# Shaping a nanobody against methionyl-tRNA formyltransferase

The target is methionyl-tRNA formyltransferase from Gammaproteobacteria, the enzyme that formylates the methionine on initiator tRNA. The site is a mostly helical surface where hydrophobic and aromatic side chains lie among glutamates.

The target sequence, possibly a single domain of the enzyme: MDAGKQVEKRADGTAKPEVQDETLVTYAEKLSKEEARIDWSLSAAQLERCIRAFNPWPMSWLEIEGQPVKVWKASVIDTTTKAAPGTILEANKQGIQVATGDGILNLLSMQPAGKKAMSVQDLLNSRREWFVPGNRLA

The starting nanobody: QVQLVETGGGLVQPGGSLRLSCTASGFSLSIYMLTWYRQAPGKQRELVAVINRSGTLTNYTDSVRGRFTISRDNTKNMVYLQMNSLKPEDTAVYYCNVGFGSSWGQGTQVTVSS

Here is the predicted structure of the unmutated complex.
Amino acid sequence: MDAGKQVEKRADGTAKPEVQDETLVTYAEKLSKEEARIDWSLSAAQLERCIRAFNPWPMSWLEIEGQPVKVWKASVIDTTTKAAPGTILEANKQGIQVATGDGILNLLSMQPAGKKAMSVQDLLNSRREWFVPGNRLA
Amino acid sequence: QVQLVETGGGLVQPGGSLRLSCTASGFSLSIYMLTWYRQAPGKQRELVAVINRSGTLTNYTDSVRGRFTISRDNTKNMVYLQMNSLKPEDTAVYYCNVGFGSSWGQGTQVTVSS
């Protein structure tokens, strides 16, 4: 067996109907959520497609102060930038503009952990310190 | 809108091999974790194998580990399931999917019979 990890066979003694594949399902769920993390080195166009494809599950997300923040809506600004991927370029009522590997992703609606989804205008009213131009998102 | 086409099933003797293929019509598989499921008569559909977006991580249900290999070719928009050392218990309709999507193709029948 190469790099594959053997999944424990513990489902036999539990109630059908889904016990047999519960460990594999859990593995796949974790993998899906991990892959939904925004990788700023990708292009803005690709990230915008991922944001739409992963809505409503597993939801694209980024980390701020150790907490996941889901991204519900974004748009693409087809303009070049020299800023490193993840750099916040502007943060205002029209969105939070972030440099990517190619183009700019404009975040429009986000959901902090434990909160309802909100516009970035509303989010900036309460969390301006999260989105300081020049800082890099993780 | 996901439309998936599974091919490669057939009738095979125990110990035999088959290679299943799956492609998507009208969209790219490259951004998704991909999965294979199977459904034997009278049974619930079960997850059999998963492969991550880049193809570097795979995992399997215990009953097929070491016999089945999932792989993908994003440049051809394909996912595969190589099935070796087939057993009668592997008889089922096999389905591919993106992630845990709820949209299912017609599947491809695999019958392992002496």

Numbering runs sequentially along each chain and follows no antibody convention. All structures and binding changes here come from a model's prediction of each variant's interface, not from measurement.

At the start, the binder's CDR1 loop meets target Ala28, Leu31, Cys50, Ala53 and Phe54. CDR2 covers target Leu24, Tyr27 and Leu31 and hydrogen bonds to Glu35. In CDR3, Phe100 rests on target Val25, Ala28, Glu29 and Trp57. Each variant is built on and compared with the reference, meaning the best design so far.

## CDR1 and CDR2 along the helices

What happens if CDR1 takes Ile31Pro and Tyr32Trp? Predicted affinity falls sharply. Pro31 meets target Gln46 where isoleucine met Cys50, and Trp32 adds target Cys50 to the tyrosine's partners, Ala53 and Phe54. The binder shifts, and its Met33 gains a backbone hydrogen bond to target Glu35. These contacts do not explain the loss, though a rigid proline beside a bulky ring may strain the loop.

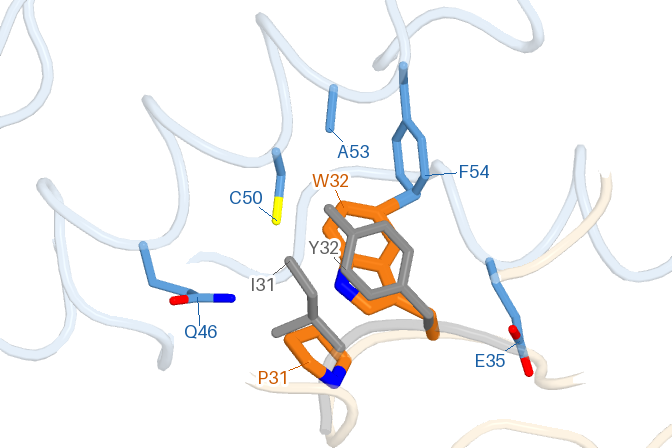
Ile31Pro and Tyr32Trp near target Gln46, Cys50 and Phe54, with the old binder laid onto the new pose, old side chains gray, new ones orange and target residues blue. Here and below, any dashes link polar atoms that lie close in one sampled model; a bond that most other predictions lack is treated as absent in the text.

How does CDR2 respond to Val50Ile and Leu57Tyr? This variant comes out behind in the prediction. Ile50 keeps target Leu24 and Tyr27 and adds Ala28, while Tyr57, like the leucine, only grazes target Tyr27 and Leu31. The binder moves, and its Asp62 gains a backbone hydrogen bond to target Asp21. The extra bulk may displace the loop more than it improves the fit.

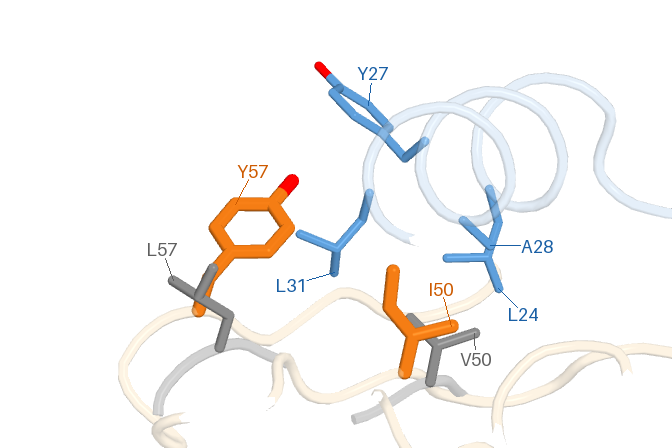
Val50Ile and Leu57Tyr beside target Leu24, Tyr27, Ala28 and Leu31.

What about Gly26Tyr in CDR1 with Asn52Gly in CDR2? The pair is predicted to improve binding and becomes part of the reference. Position 26 has no lasting target contact either way. Asn52 lay against target Leu31, whereas glycine only brushes Leu31 and Glu35, and binder Leu57 now settles onto Leu31. Removing a polar side chain may let the two leucines meet, although Tyr26 could also contribute indirectly.

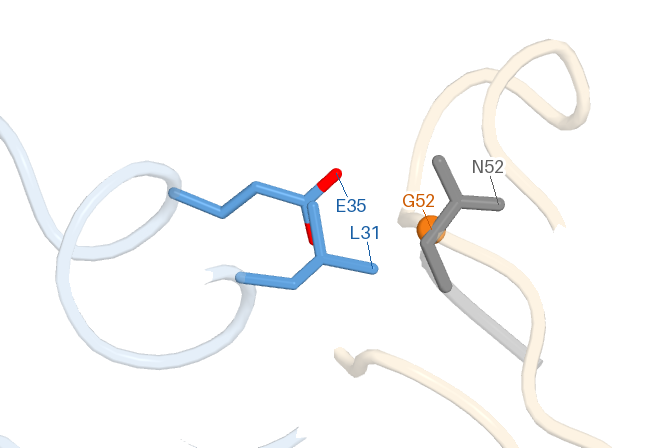
Asn52Gly next to target Leu31 and Glu35.

## CDR3 and the middle of CDR2

Suppose Gly52Ser in CDR2 accompanies Phe100Leu in CDR3: what follows? Predicted affinity is about level, so the reference stays. Ser52 makes fuller contact with target Leu31, and Leu100 retains the ring's partners, target Ala28, Glu29 and Trp57. As the binder shifts, its Met33 gains target Ser32, its Val50 trades target Tyr27 for Ala28, and its Leu57 loses target Leu31. Gains and losses may cancel.

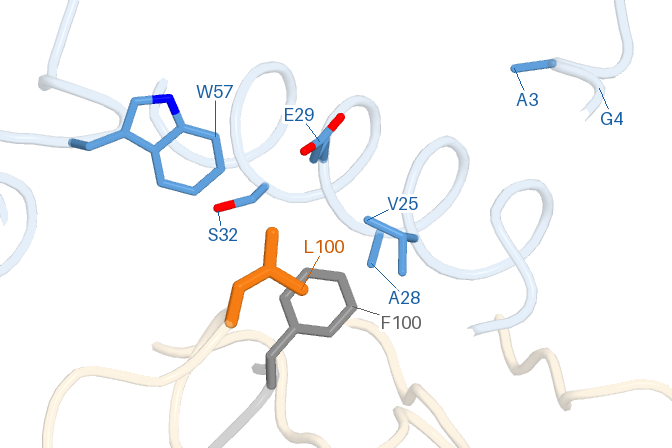
Phe100Leu among target Val25, Ala28, Glu29 and Trp57.

And if Phe100Leu comes with Ile51Leu in CDR2? Predicted affinity rises, and both mutations are carried forward. Leu100 again keeps target Ala28, Glu29 and Trp57, while position 51 gives up a faint contact with target Leu31. Binder Val50 exchanges target Tyr27 for Ala28, and binder Arg53 gains target Phe54. Leucine seems sufficient for the CDR3 patch, and Leu51 may reposition CDR2, but neither mutation is tested alone.

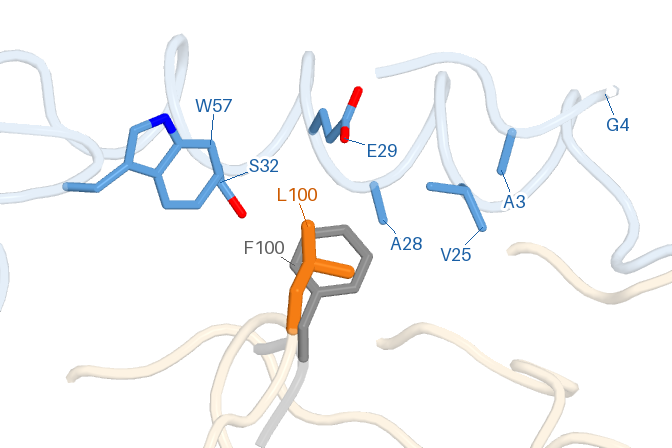
Phe100Leu with target Ala28, Glu29, Ser32 and Trp57.

What do two polar replacements, Gly52Gln and Leu100His, bring? They are predicted to impair binding severely. Gln52 leans on target Leu31, which glycine hardly reached, but His100 holds only target Trp57, losing Ala28 and Glu29. Binder Val50 regains target Tyr27, while binder Arg53 leaves target Phe54. Histidine may cover a largely nonpolar patch poorly, and glutamine may crowd CDR2.

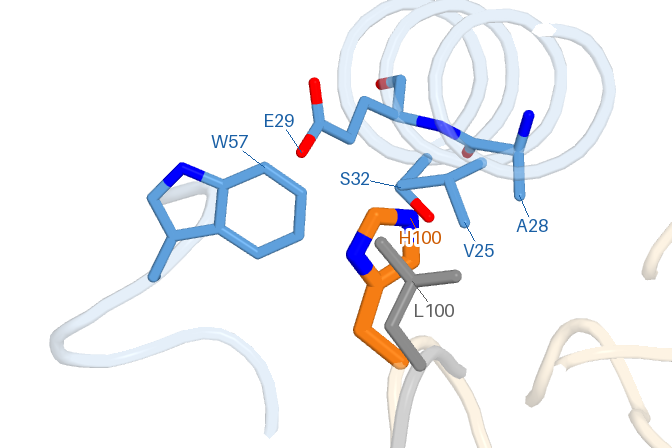
Leu100His near target Ala28, Glu29 and Trp57.

## Around target Glu35 and Phe54

Where do Arg53Tyr and Asn59Leu, both in CDR2, leave the design? It comes out far behind in the prediction. In the reference, Arg53 lies against target Glu35 and Phe54 and hydrogen bonds to Glu35, both from its own backbone and to the glutamate's. Binder Asn59 rests on target Leu24 and Tyr27. The variant cannot be placed reliably, so its contacts are unknown. Losing a positive charge beside a glutamate is one plausible cost.

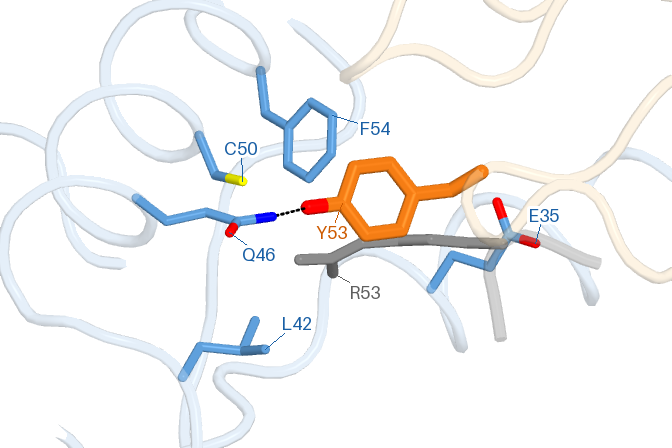
Arg53Tyr with target Glu35, Leu42, Cys50 and Phe54.

What if CDR1 takes the reversion Tyr26Gly along with Ile31Phe? Predicted affinity is lower. Position 26 still makes no stable contact, and Phe31 meets target Gln46 and Cys50 as isoleucine does in the reference. However, binder Tyr32 loses target Ala53, and binder Leu100 loses target Ala28. The larger ring may disturb the fit, or glycine may loosen the loop.

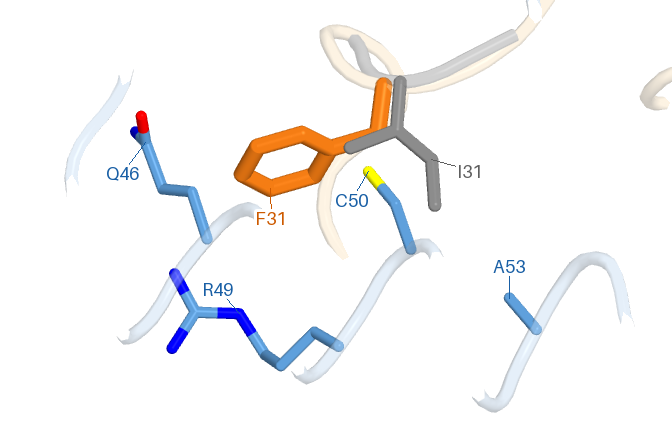
Ile31Phe beside target Gln46, Arg49, Cys50 and Ala53.

How does a smaller CDR1 residue, Tyr32Thr, combine with a larger CDR3 residue, Leu100Trp? Predicted affinity falls steeply. Tyrosine covered target Ala53 and Phe54, but threonine merely skims Glu35 and Phe54. Trp100 adds target Val25 to the leucine's contacts. In an altered pose, binder Phe27 reaches target Arg49 and Cys50, binder Ser28 forms a backbone hydrogen bond to target Gln46, and binder Arg53 loses target Phe54. The new contacts may not compensate for uncovering that ring.

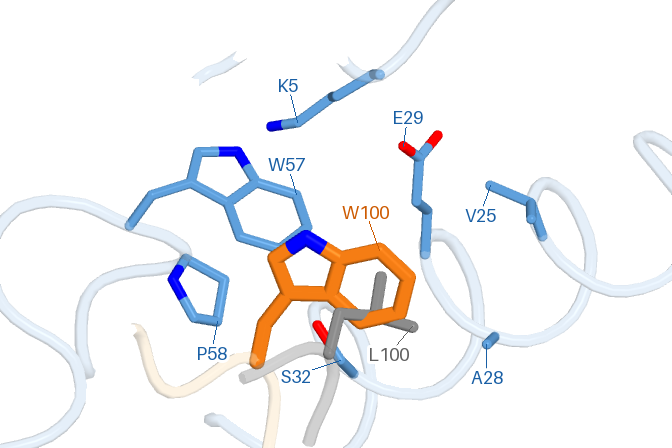
Leu100Trp near target Val25, Ala28, Glu29 and Trp57, with the old binder laid onto the new pose.

Back in CDR2, what comes of Arg53His with Thr58Ile? Predicted affinity is much lower. His53 keeps the packing and its own backbone hydrogen bond with target Glu35, but loses the bond to that residue's backbone and the contact with target Phe54. Position 58 scarcely reaches target Tyr27 before or after. The likelier cause is therefore histidine, which is shorter than arginine and usually uncharged.

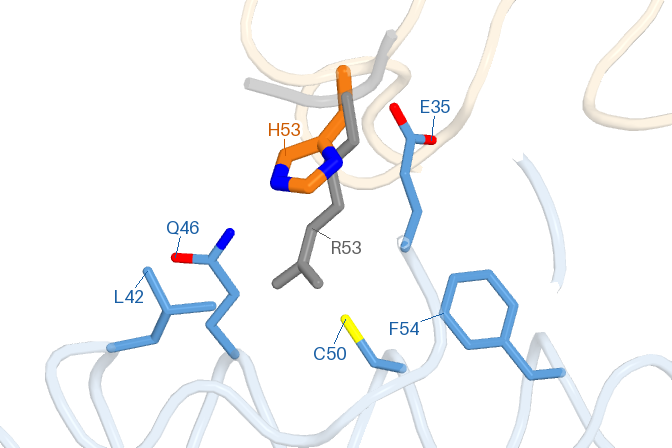
Arg53His near target Glu35, Cys50 and Phe54.

## The stretch from target Leu24 to Ser32

What is the effect of Asn59Leu in CDR2 with Leu100Gly in CDR3? The pair is predicted to impair binding greatly. Asn59 sat on target Leu24 and Tyr27, and Leu100 on target Ala28, Glu29 and Trp57, but the model finds no trustworthy arrangement for the variant. Glycine has no side chain to fill the CDR3 patch. Asn59Leu may share the blame, since both variants carrying it lack a dependable pose.

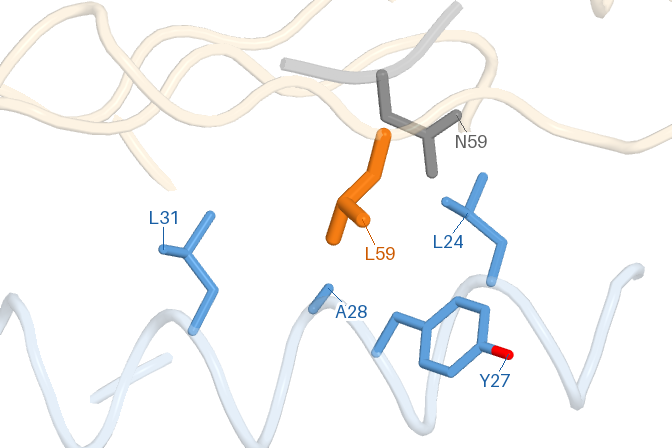
Asn59Leu beside target Leu24 and Tyr27.

How do Met33Leu in CDR1 and Leu57Lys in CDR2 fare? The variant comes out ahead in the prediction and becomes the reference. Leu33 keeps target Leu31 and swaps Ala28 for Ser32. Lys57 lies against target Leu31, which Leu57 only grazed in the preceding reference, and binder Val50 recovers target Tyr27. Lysine's long hydrocarbon stem may supply packing while its charge stays in water, though either mutation could account for the gain.

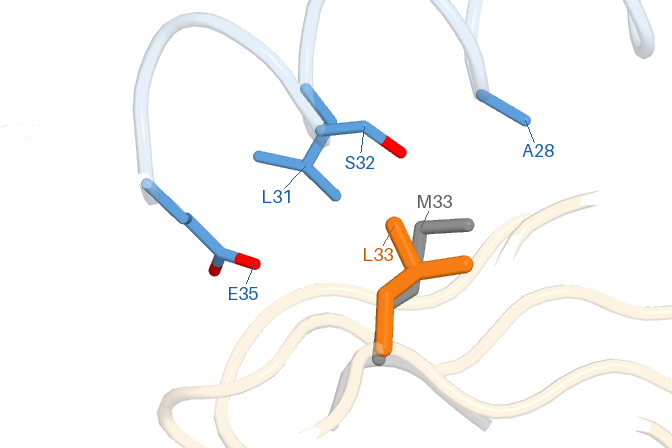
Met33Leu among target Ala28, Leu31, Ser32 and Glu35.

What happens when Leu33Lys adds a charge to CDR1 and Arg53Phe removes one from CDR2? Predicted affinity falls a long way. Leu33 covered target Leu31 and Ser32, and Arg53 engaged target Glu35 and Phe54, but the new complex is too uncertain to read. Lysine may bury a charge against a nonpolar surface, and phenylalanine's side chain cannot hydrogen bond as arginine's does.

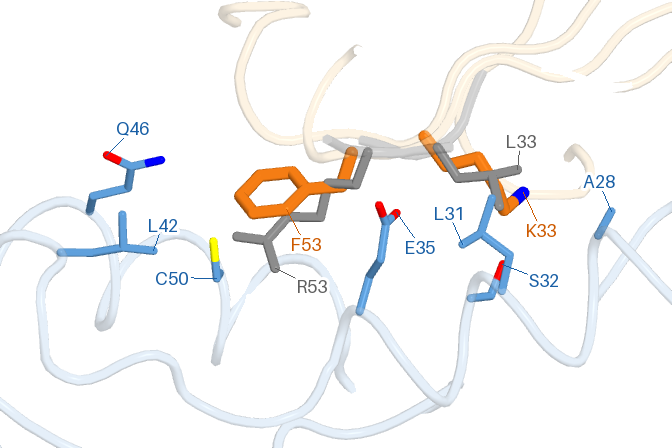
Leu33Lys and Arg53Phe with target Leu31, Ser32 and Glu35.

What about a valine in each of those loops, through Leu33Val and Ser54Val? Predicted affinity hardly changes, and the reference is kept. Val33 retains target Ser32 but loses Leu31. Val54 rests against target Glu35, where serine made a backbone hydrogen bond. Either both mutations are tolerated, or one offsets the other.

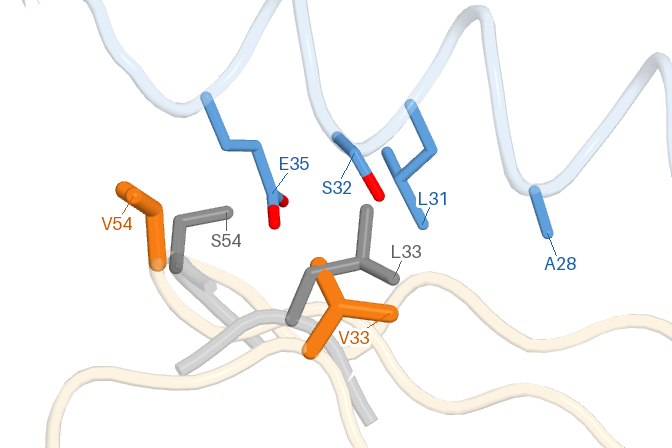
Leu33Val and Ser54Val near target Leu31, Ser32 and Glu35.

Does it matter if Leu33Phe and Leu100Ile reshape two hydrophobic side chains? The variant comes out far behind in the prediction. Phe33 keeps target Leu31 and trades Ser32 for Ala28, while Ile100 has the same partners as leucine. Binder Val50 loses target Ala28, and binder Arg53 loses target Phe54. The ring may crowd CDR2, although isoleucine's branching near the backbone could also carry a cost.

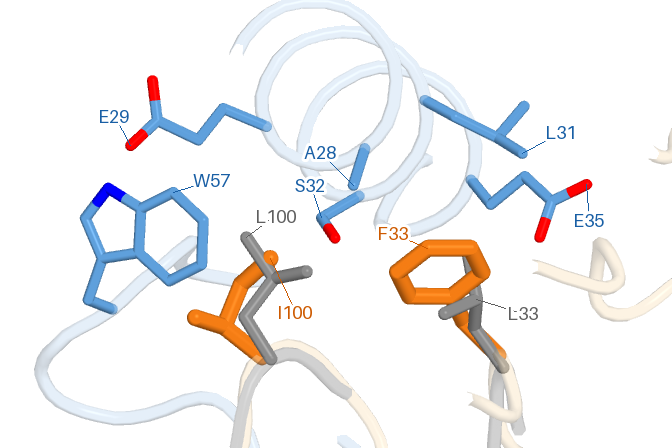
Leu33Phe and Leu100Ile among target Ala28, Glu29, Leu31 and Trp57.

What does the reversion Leu51Ile do alongside Gly52Ser in CDR2? Predicted affinity stays about the same, and neither mutation is kept. Position 51 makes no persistent contact in either form, and Ser52 engages target Leu31 more fully than glycine. Binder Thr61 gains target Asp21, while binder Leu33, Val50 and Arg53 lose target Ser32, Tyr27 and Phe54, respectively. Losing the arginine's contact with Phe54 is evidently not always costly.

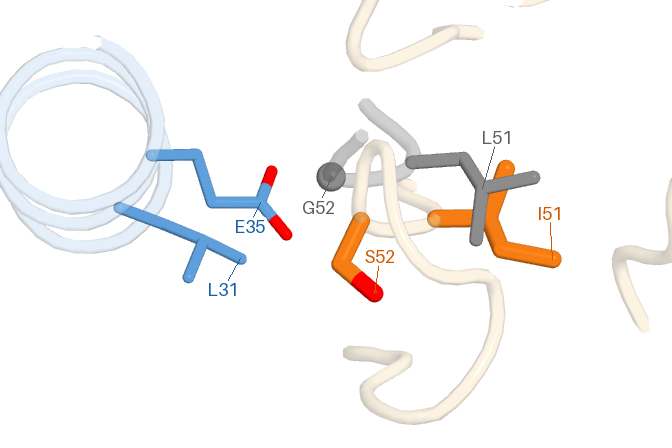
Leu51Ile and Gly52Ser beside target Leu31 and Glu35.

## The whole interface

The best design carries Gly26Tyr, Met33Leu, Ile51Leu, Asn52Gly, Leu57Lys and Phe100Leu. Its predicted affinity is far higher than the starting nanobody's, and its interface is modelled with confidence.

Its sequence: QVQLVETGGGLVQPGGSLRLSCTASYFSLSIYLLTWYRQAPGKQRELVAVLGRSGTKTNYTDSVRGRFTISRDNTKNMVYLQMNSLKPEDTAVYYCNVGLGSSWGQGTQVTVSS

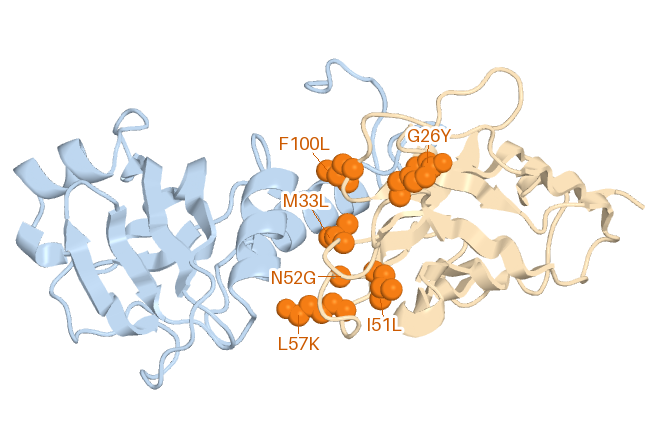
The final complex, with the target pale blue, the binder pale orange and the side chains that differ from the start as orange spheres.

So what does this target want from a binder? Because the mutations come in pairs, preferences at single positions remain inferences. The predictions favor arginine at binder position 53, hydrogen bonded to target Glu35, with binder Ile31 and Tyr32 covering target Gln46, Cys50, Ala53 and Phe54. They favor moderate hydrophobic side chains elsewhere: leucine or perhaps valine at 33 near target Leu31 and Ser32, and leucine at 100 against target Ala28, Glu29 and Trp57. Binder Leu47, Val50 and Asn59 cover the surface around target Leu24 and Tyr27, while glycine or serine at 52 and lysine at 57 suit the space by target Leu31.

The predictions disfavor variants that replace Arg53, put proline or a ring at 31, resize Tyr32, bring a ring or charge to 33, put leucine at 59, or exchange Leu100 for glycine, histidine, tryptophan or isoleucine. Overall, they favor compact packing around a preserved polar anchor at target Glu35.